Biochemist: The target is a response regulator protein from Streptococcus: MNIYILEDNLSQLFYLEKLIKQILLQKNRQNCKVKTFEQPKDLINNVKERGNHQLFFLDIELGQNDKLGLLTAKKIKELDPLAIIVFISSHSEFLPLTFRYQTEAFDFIDKNLCTKEKIERITRAINFVINNSHSMKTSFFFENQNNILQIPFEKIFFIETSSESHRLILHGKNEIIEFYGSISEVLKQEPRLLKSHRSYIINPNNVVKIDKKERTIYFERGIKCYASRSKLKFITNSISNIRKEK

The starting nanobody, numbered sequentially like the target, is: EVQLVESGGGVVQPGGSLRLSCAASGFTLRSSNLYWYRQAAGIERELIASISISGRPIYVDSVKGRFTISRDNSENTMYLQMNSLRAEDTGLYYCTALLFGPATRSFALVWYWGQGTLVTVSS

The predicted pose of the binder on its target:
Amino acid sequence: MNIYILEDNLSQLFYLEKLIKQILLQKNRQNCKVKTFEQPKDLINNVKERGNHQLFFLDIELGQNDKLGLLTAKKIKELDPLAIIVFISSHSEFLPLTFRYQTEAFDFIDKNLCTKEKIERITRAINFVINNSHSMKTSFFFENQNNILQIPFEKIFFIETSSESHRLILHGKNEIIEFYGSISEVLKQEPRLLKSHRSYIINPNNVVKIDKKERTIYFERGIKCYASRSKLKFITNSISNIRKEK
Amino acid sequence: EVQLVESGGGVVQPGGSLRLSCAASGFTLRSSNLYWYRQAAGIERELIASISISGRPIYVDSVKGRFTISRDNSENTMYLQMNSLRAEDTGLYYCTALLFGPATRSFALVWYWGQGTLVTVSS
């Protein structure tokens, strides 16, 4: 999880940074990166990652521009639709503008709240990210015009075509997800997956066994999908190569 | 605000039945991937049942034929009918949704979790 704070008032910036770091310490998350910025340009130039682990606390009013925080949030969401935005402002009249700018903010926190209430609201945002975030380094990240999906790659068993046109079903260790896409789109974005059948793509790292007679690929807990006759040898050889190192 | 609230947990004897409810607010169940997870003591949360955007139910093997997931779009409520309950079904049951992000207008799919409802199966 990466946390970004944009506030041009240094005493408010240090106060918020300290508050967030105290919450992270209480959660044994003190290794999370917390970065502070006075200027939107410096914040935007510092963002190197995309994903639902990116949490932004933005003041709306920056210097003499009472909309600069909203424009910054809009830019962040254009570059990263998975980014989580929290506004912190002393001007609650700006709340309707957060919708007009299509910022999709998680929360709008009034600076005039007491410290206890601020902690509660900030904690809620941090917990949301903890419950939803995944490392981009090891993620399956799939994006098209209809949806964005991020899940740890090691959790994926296989992806199949749905009975619904232009939809797929991801079967994971603890997830089953219907989403918009095609097998060809997924393979283009994720070459680590292998096509076993016209209707199936597999994560070869999670295969437990292959029944060559029934052309069945098994994962843990009896979860299974199928290989076509033409793909069976390719899949078997690919898994053998992965298993060379013991 | 997106919110999921479970109810209907309780104490039941082996072989008994229970119906869990999940009331949703801040989004429409009809357009969401919906789930029941359970967590037994000392074990990670496990998926037990799902109902996809298209409305197709999927169950893990341990609950197939005993549990039924459903939704009522008019009440914006999801249900889990649990029959032939066993001691190993004891745990904290969560309803979850995978839907478009904050304010339900993002193309990004994100997870939302209820608080959980406790089910105890004891003789």

Structural biologist: All structures here are modeled, so every effect on binding is a prediction rather than a measurement.

Biochemist: What does I53→D + S54→D do in the binder's CDR2?

Structural biologist: The starting nanobody has no reliable pose, so neither residue has assignable contacts. Computed binding goes down. The acidic variant cannot be placed reliably either, leaving the reason open.

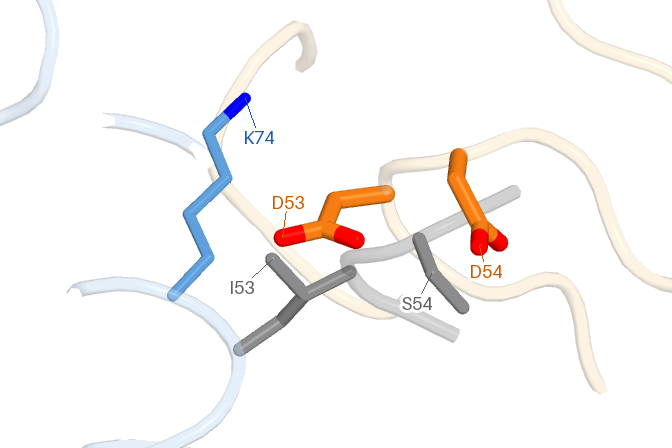
I53→D + S54→D near target K74, with the old binder overlaid on the new pose, old side chains gray, new ones orange and target residues blue. Throughout, dashed lines are the polar contacts of just the one model drawn; the text goes by what most predictions agree on, which may be fewer bonds.

Biochemist: And F107→N + W111→Q in CDR3?

Structural biologist: The original contacts are again unknown. The calculation disfavors exchanging these aromatics for amides, and offers no dependable pose to explain why.

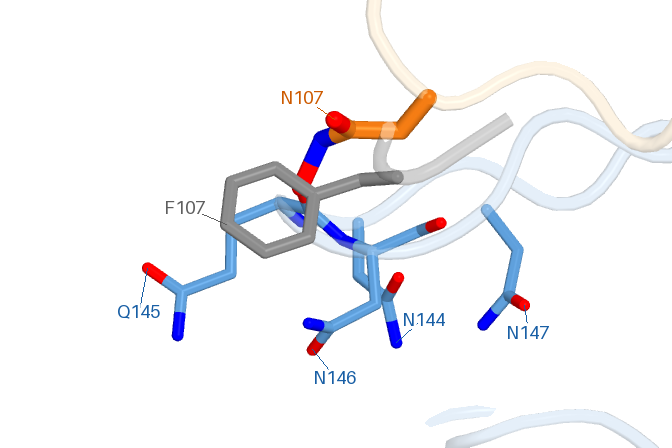
F107→N near target N144, Q145, N146 and N147, old binder overlaid on the new pose.

Biochemist: What about L109→S + W111→I?

Structural biologist: Neither CDR3 residue has a defined partner. The pair is predicted to be deleterious, and the pose remains uncertain.

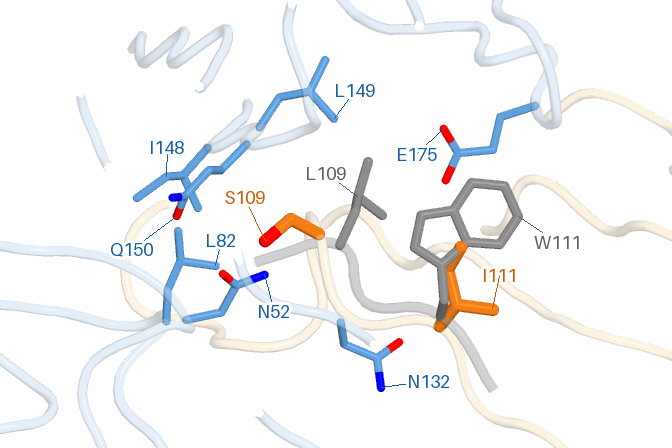
L109→S + W111→I amid target residues including L82, N132, I148 and E175.

Biochemist: P102→R + A108→E?

Structural biologist: These CDR3 residues also lack assignable contacts. Introducing the charges lowers computed binding, with no clear structural explanation. The start remains the best design so far.

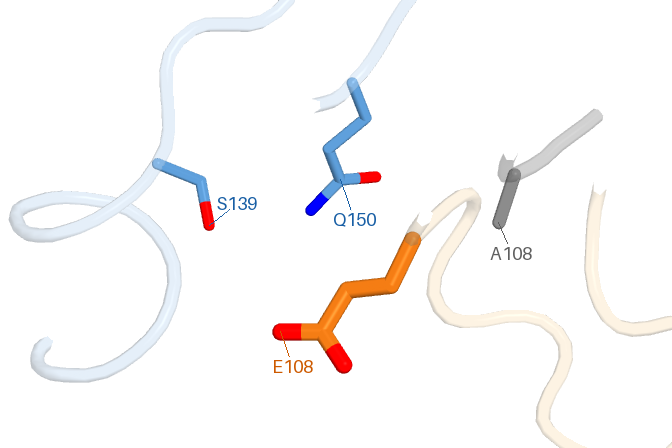
A108→E near target S139 and Q150, old binder overlaid on the new pose.

Biochemist: How does V110→F fare?

Structural biologist: This CDR3 valine has no established partners. Computed binding goes up sharply, making this candidate the best design so far. A credible pose appears, with the phenylalanine against target L82, I84, F128 and N132. The ring probably fills a largely hydrophobic patch that valine is too short to cover.

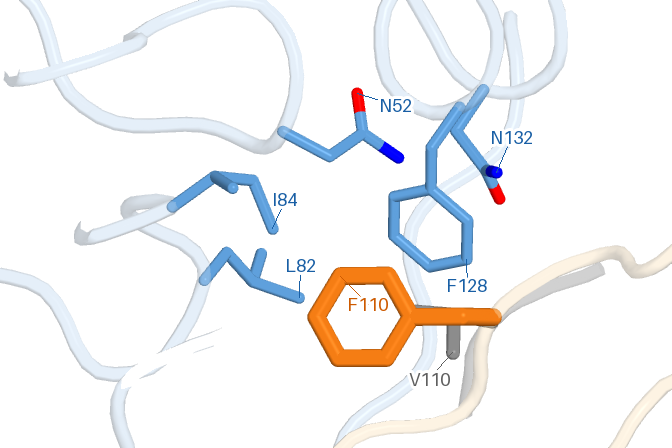
V110→F with target N52, L82, I84, F128 and N132.

Biochemist: Keeping F110, what about S54→H + S106→Y?

Structural biologist: In CDR2, S54 touches target E164 and hydrogen-bonds to target E178, while S106 in CDR3 hydrogen-bonds to target E104. The pair is strongly disfavored, and the pose becomes unreliable. Rings may not fit where small hydroxyls meet carboxylates, though either substitution could be responsible.

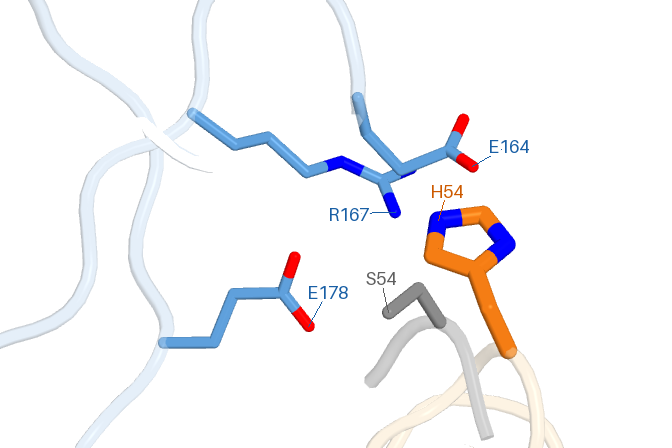
S54→H near target E164, R167 and E178, variant overlaid on the earlier pose.

Biochemist: And A108→G?

Structural biologist: This CDR3 alanine grazes target P81, L82 and I148. Computed binding falls. Glycine only brushes L82, and binder L109 loses contact with target N147. Removing the methyl group may loosen the loop.

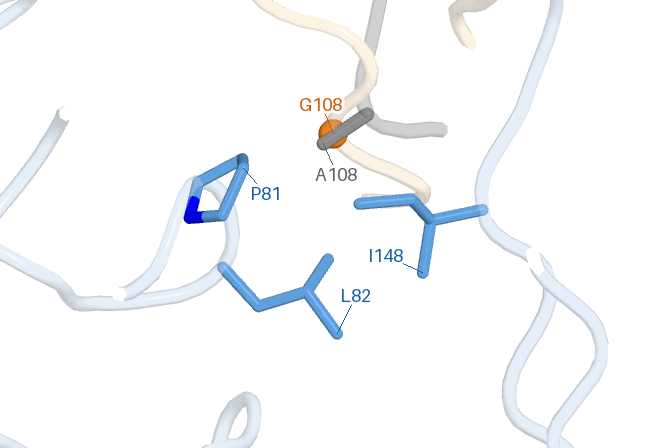
A108→G with target P81, L82 and I148.

Biochemist: What happens with S50→L + L98→F?

Structural biologist: S50 in CDR2 just reaches target I176, and L98 in CDR3 rests against target I177. The pair is predicted to be beneficial and joins F110 in the best design so far. Leucine now packs against I176, while phenylalanine keeps I177 and adds target L149. Fuller coverage of these nonpolar strand residues probably helps, but the individual contributions are unresolved.

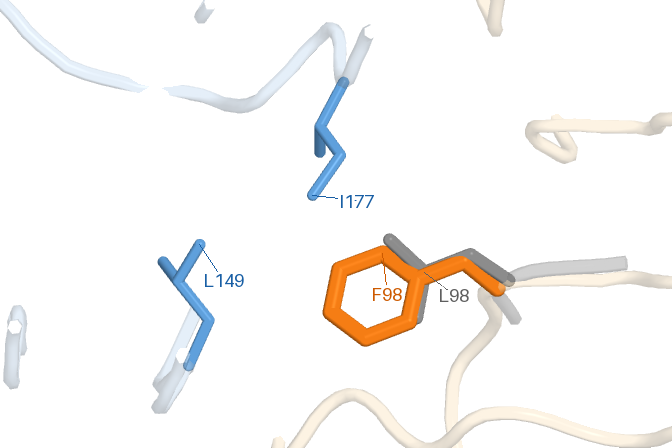
L98→F with target L149 and I177.

Biochemist: From there, F98→W + S106→F?

Structural biologist: F98 contacts target L149 and I177, while S106 lies against target P81 and bonds to target E104. Computed binding drops steeply. In a shifted pose, tryptophan trades L149 for target I151, phenylalanine loses the E104 bonds, and binder L109 loses its backbone pairing with target I148. Either larger side chain might displace CDR3.

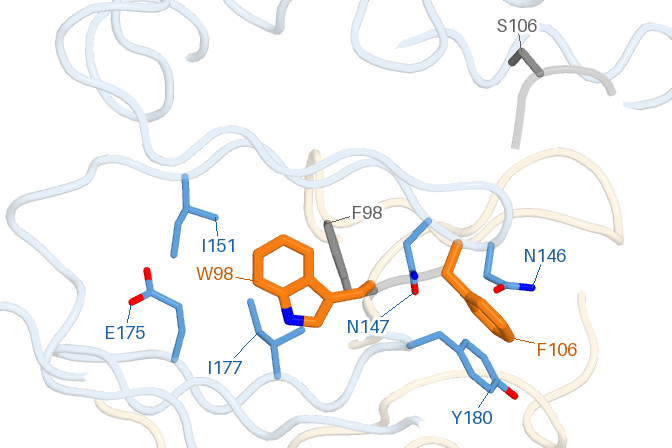
F98→W + S106→F amid target residues including N146, N147, I151 and I177, old binder overlaid on the new pose.

Biochemist: How about F100→H + W111→L?

Structural biologist: Within CDR3, F100 touches target N147, and W111 lies against target N132, E175 and I177, its backbone bonding to N132. The calculation strongly disfavors this candidate. The binder shifts, with histidine only skimming target E104 and leucine skimming target F106 and F128. The original aromatics probably help seat the loop, although their effects are not separated.

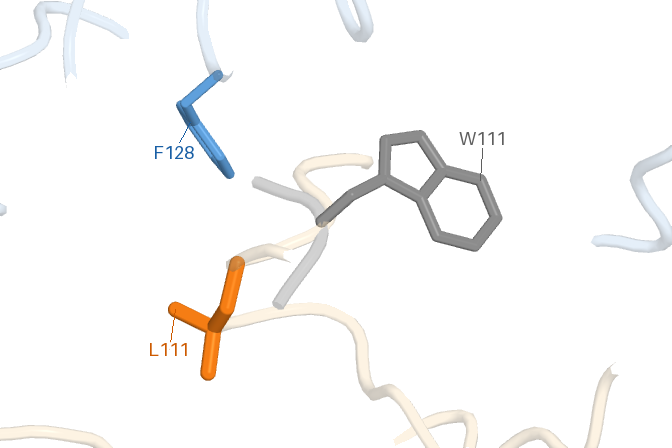
W111→L near target F128, old binder overlaid on the new pose.

Biochemist: And T104→H?

Structural biologist: This CDR3 threonine touches and hydrogen-bonds to target E104. The substitution is predicted to be roughly neutral and is not kept. Histidine finds no stable partner, while binder E1 gains a salt bridge to target R124. The threonine's bond may be dispensable, or its loss offset.

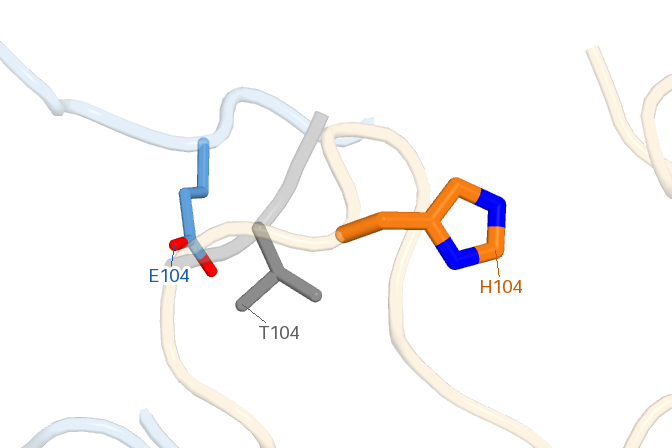
T104→H with target E104.

Biochemist: What does I53→W + F110→L do?

Structural biologist: I53 contacts target E178 and Y180, with a backbone bond to E178. F110 covers target L82, I84, F128 and N132. Computed binding goes far down, and no trustworthy pose remains. Leucine may underfill that patch, as valine apparently does, but tryptophan could also crowd CDR2.

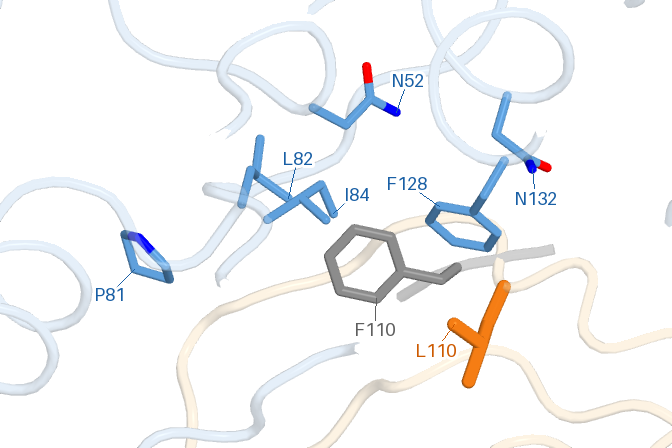
F110→L amid target residues including L82, I84, F128 and N132.

Biochemist: Y35→M + R56→M?

Structural biologist: Y35 in CDR1 hydrogen-bonds to the backbone of target I176, whereas R56 in CDR2 has no persistent contact. The pair is predicted to be highly deleterious, leaving the binder without a convincing placement. Losing the tyrosine hydroxyl is a plausible cause, though an indirect role for the arginine remains possible.

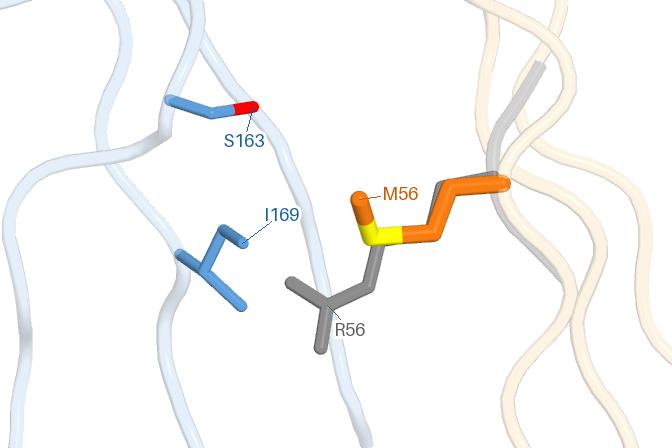
R56→M near target S163 and I169, variant overlaid on the earlier pose.

Biochemist: What about I53→V + F107→T?

Structural biologist: I53 sits against target E178 and Y180. F107 contacts target N146 and N147 and pairs backbone to backbone with target I148. Computed binding falls sharply. Valine retains only the packing against E178, and threonine merely grazes target E104, without the backbone pairing. Both smaller residues give up contacts, so either could contribute.

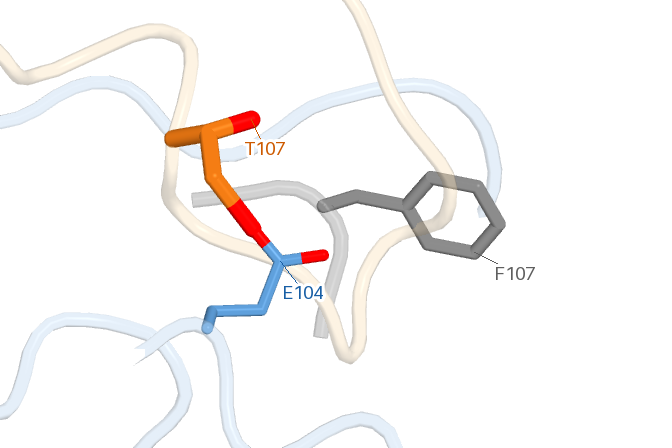
F107→T near target E104, old binder overlaid on the new pose.

Biochemist: And Y112→S?

Structural biologist: This CDR3 tyrosine leans on target F128. The calculation disfavors serine, which makes no lasting contact. The pose shifts, and new packing around target F179 accompanies losses at target Q102, E104 and N146. The ring likely helps orient the loop.

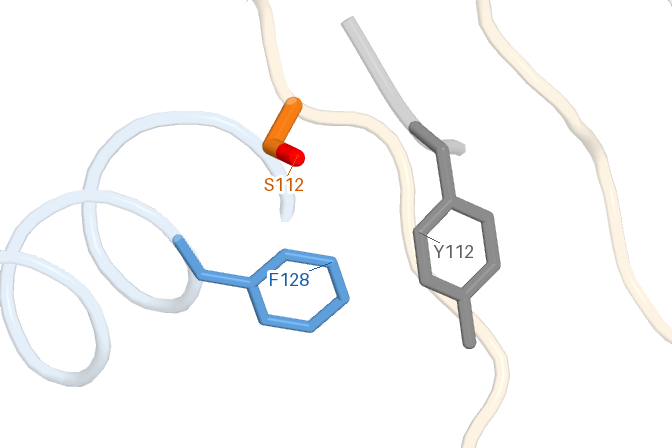
Y112→S with target F128.

Biochemist: How does S106→Y + Y112→I fare?

Structural biologist: S106 meets target P81 and E104, and Y112 meets target F128. This candidate is heavily disfavored. As the binder shifts, the new tyrosine moves onto target N146 and N147, which binder F107 loses, and isoleucine has no steady partner. Bulk at 106 may disrupt the loop, but it always comes with another substitution, and replacing Y112 alone can lower computed binding.

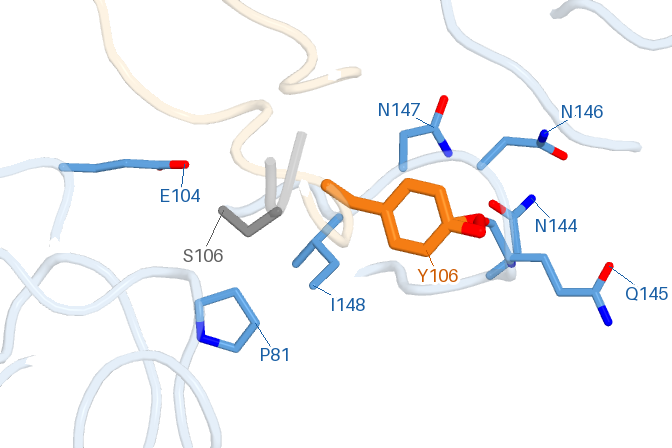
S106→Y amid target residues including P81, E104, N146 and N147.

Biochemist: Which design ranks highest overall?

Structural biologist: The one carrying S50→L + L98→F + V110→F. Its computed binding is far above the start's, and its interface is modeled with moderate confidence. Its sequence is: EVQLVESGGGVVQPGGSLRLSCAASGFTLRSSNLYWYRQAAGIERELIALISISGRPIYVDSVKGRFTISRDNSENTMYLQMNSLRAEDTGLYYCTAFLFGPATRSFALFWYWGQGTLVTVSS

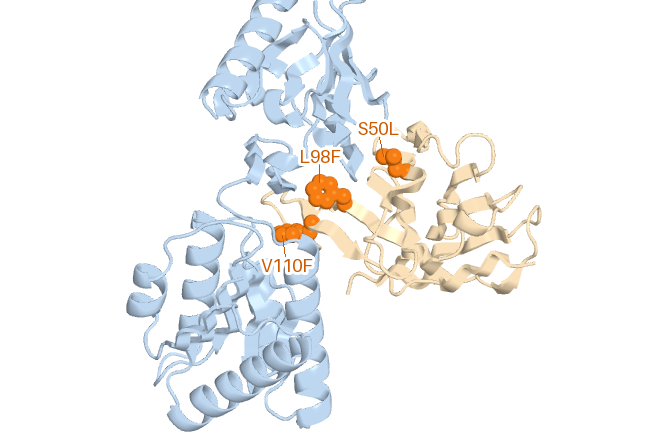
The final complex, target pale blue and binder pale orange, with side chains that differ from the start as orange spheres.

Biochemist: So what does this target want from a binder?

Structural biologist: Most clearly, the predictions favor phenylalanine at binder position 110, against target L82, I84 and F128. They also favor leucine at 50 together with phenylalanine at 98, covering target I176, I177 and L149. Single substitutions support keeping alanine at 108 and tyrosine at 112, while 104 tolerates histidine.

Evidence from paired substitutions is less specific, but favors aromatics at 100, 107 and 111, isoleucine at 53 and tyrosine at 35. Small serines at 54 and 106 suit target E178 and E104, and the backbones of binder F107 and L109 pair with target I148. The predictions argue against shrinking the CDR3 aromatics, putting rings in place of those serines, or otherwise disturbing that backbone pairing.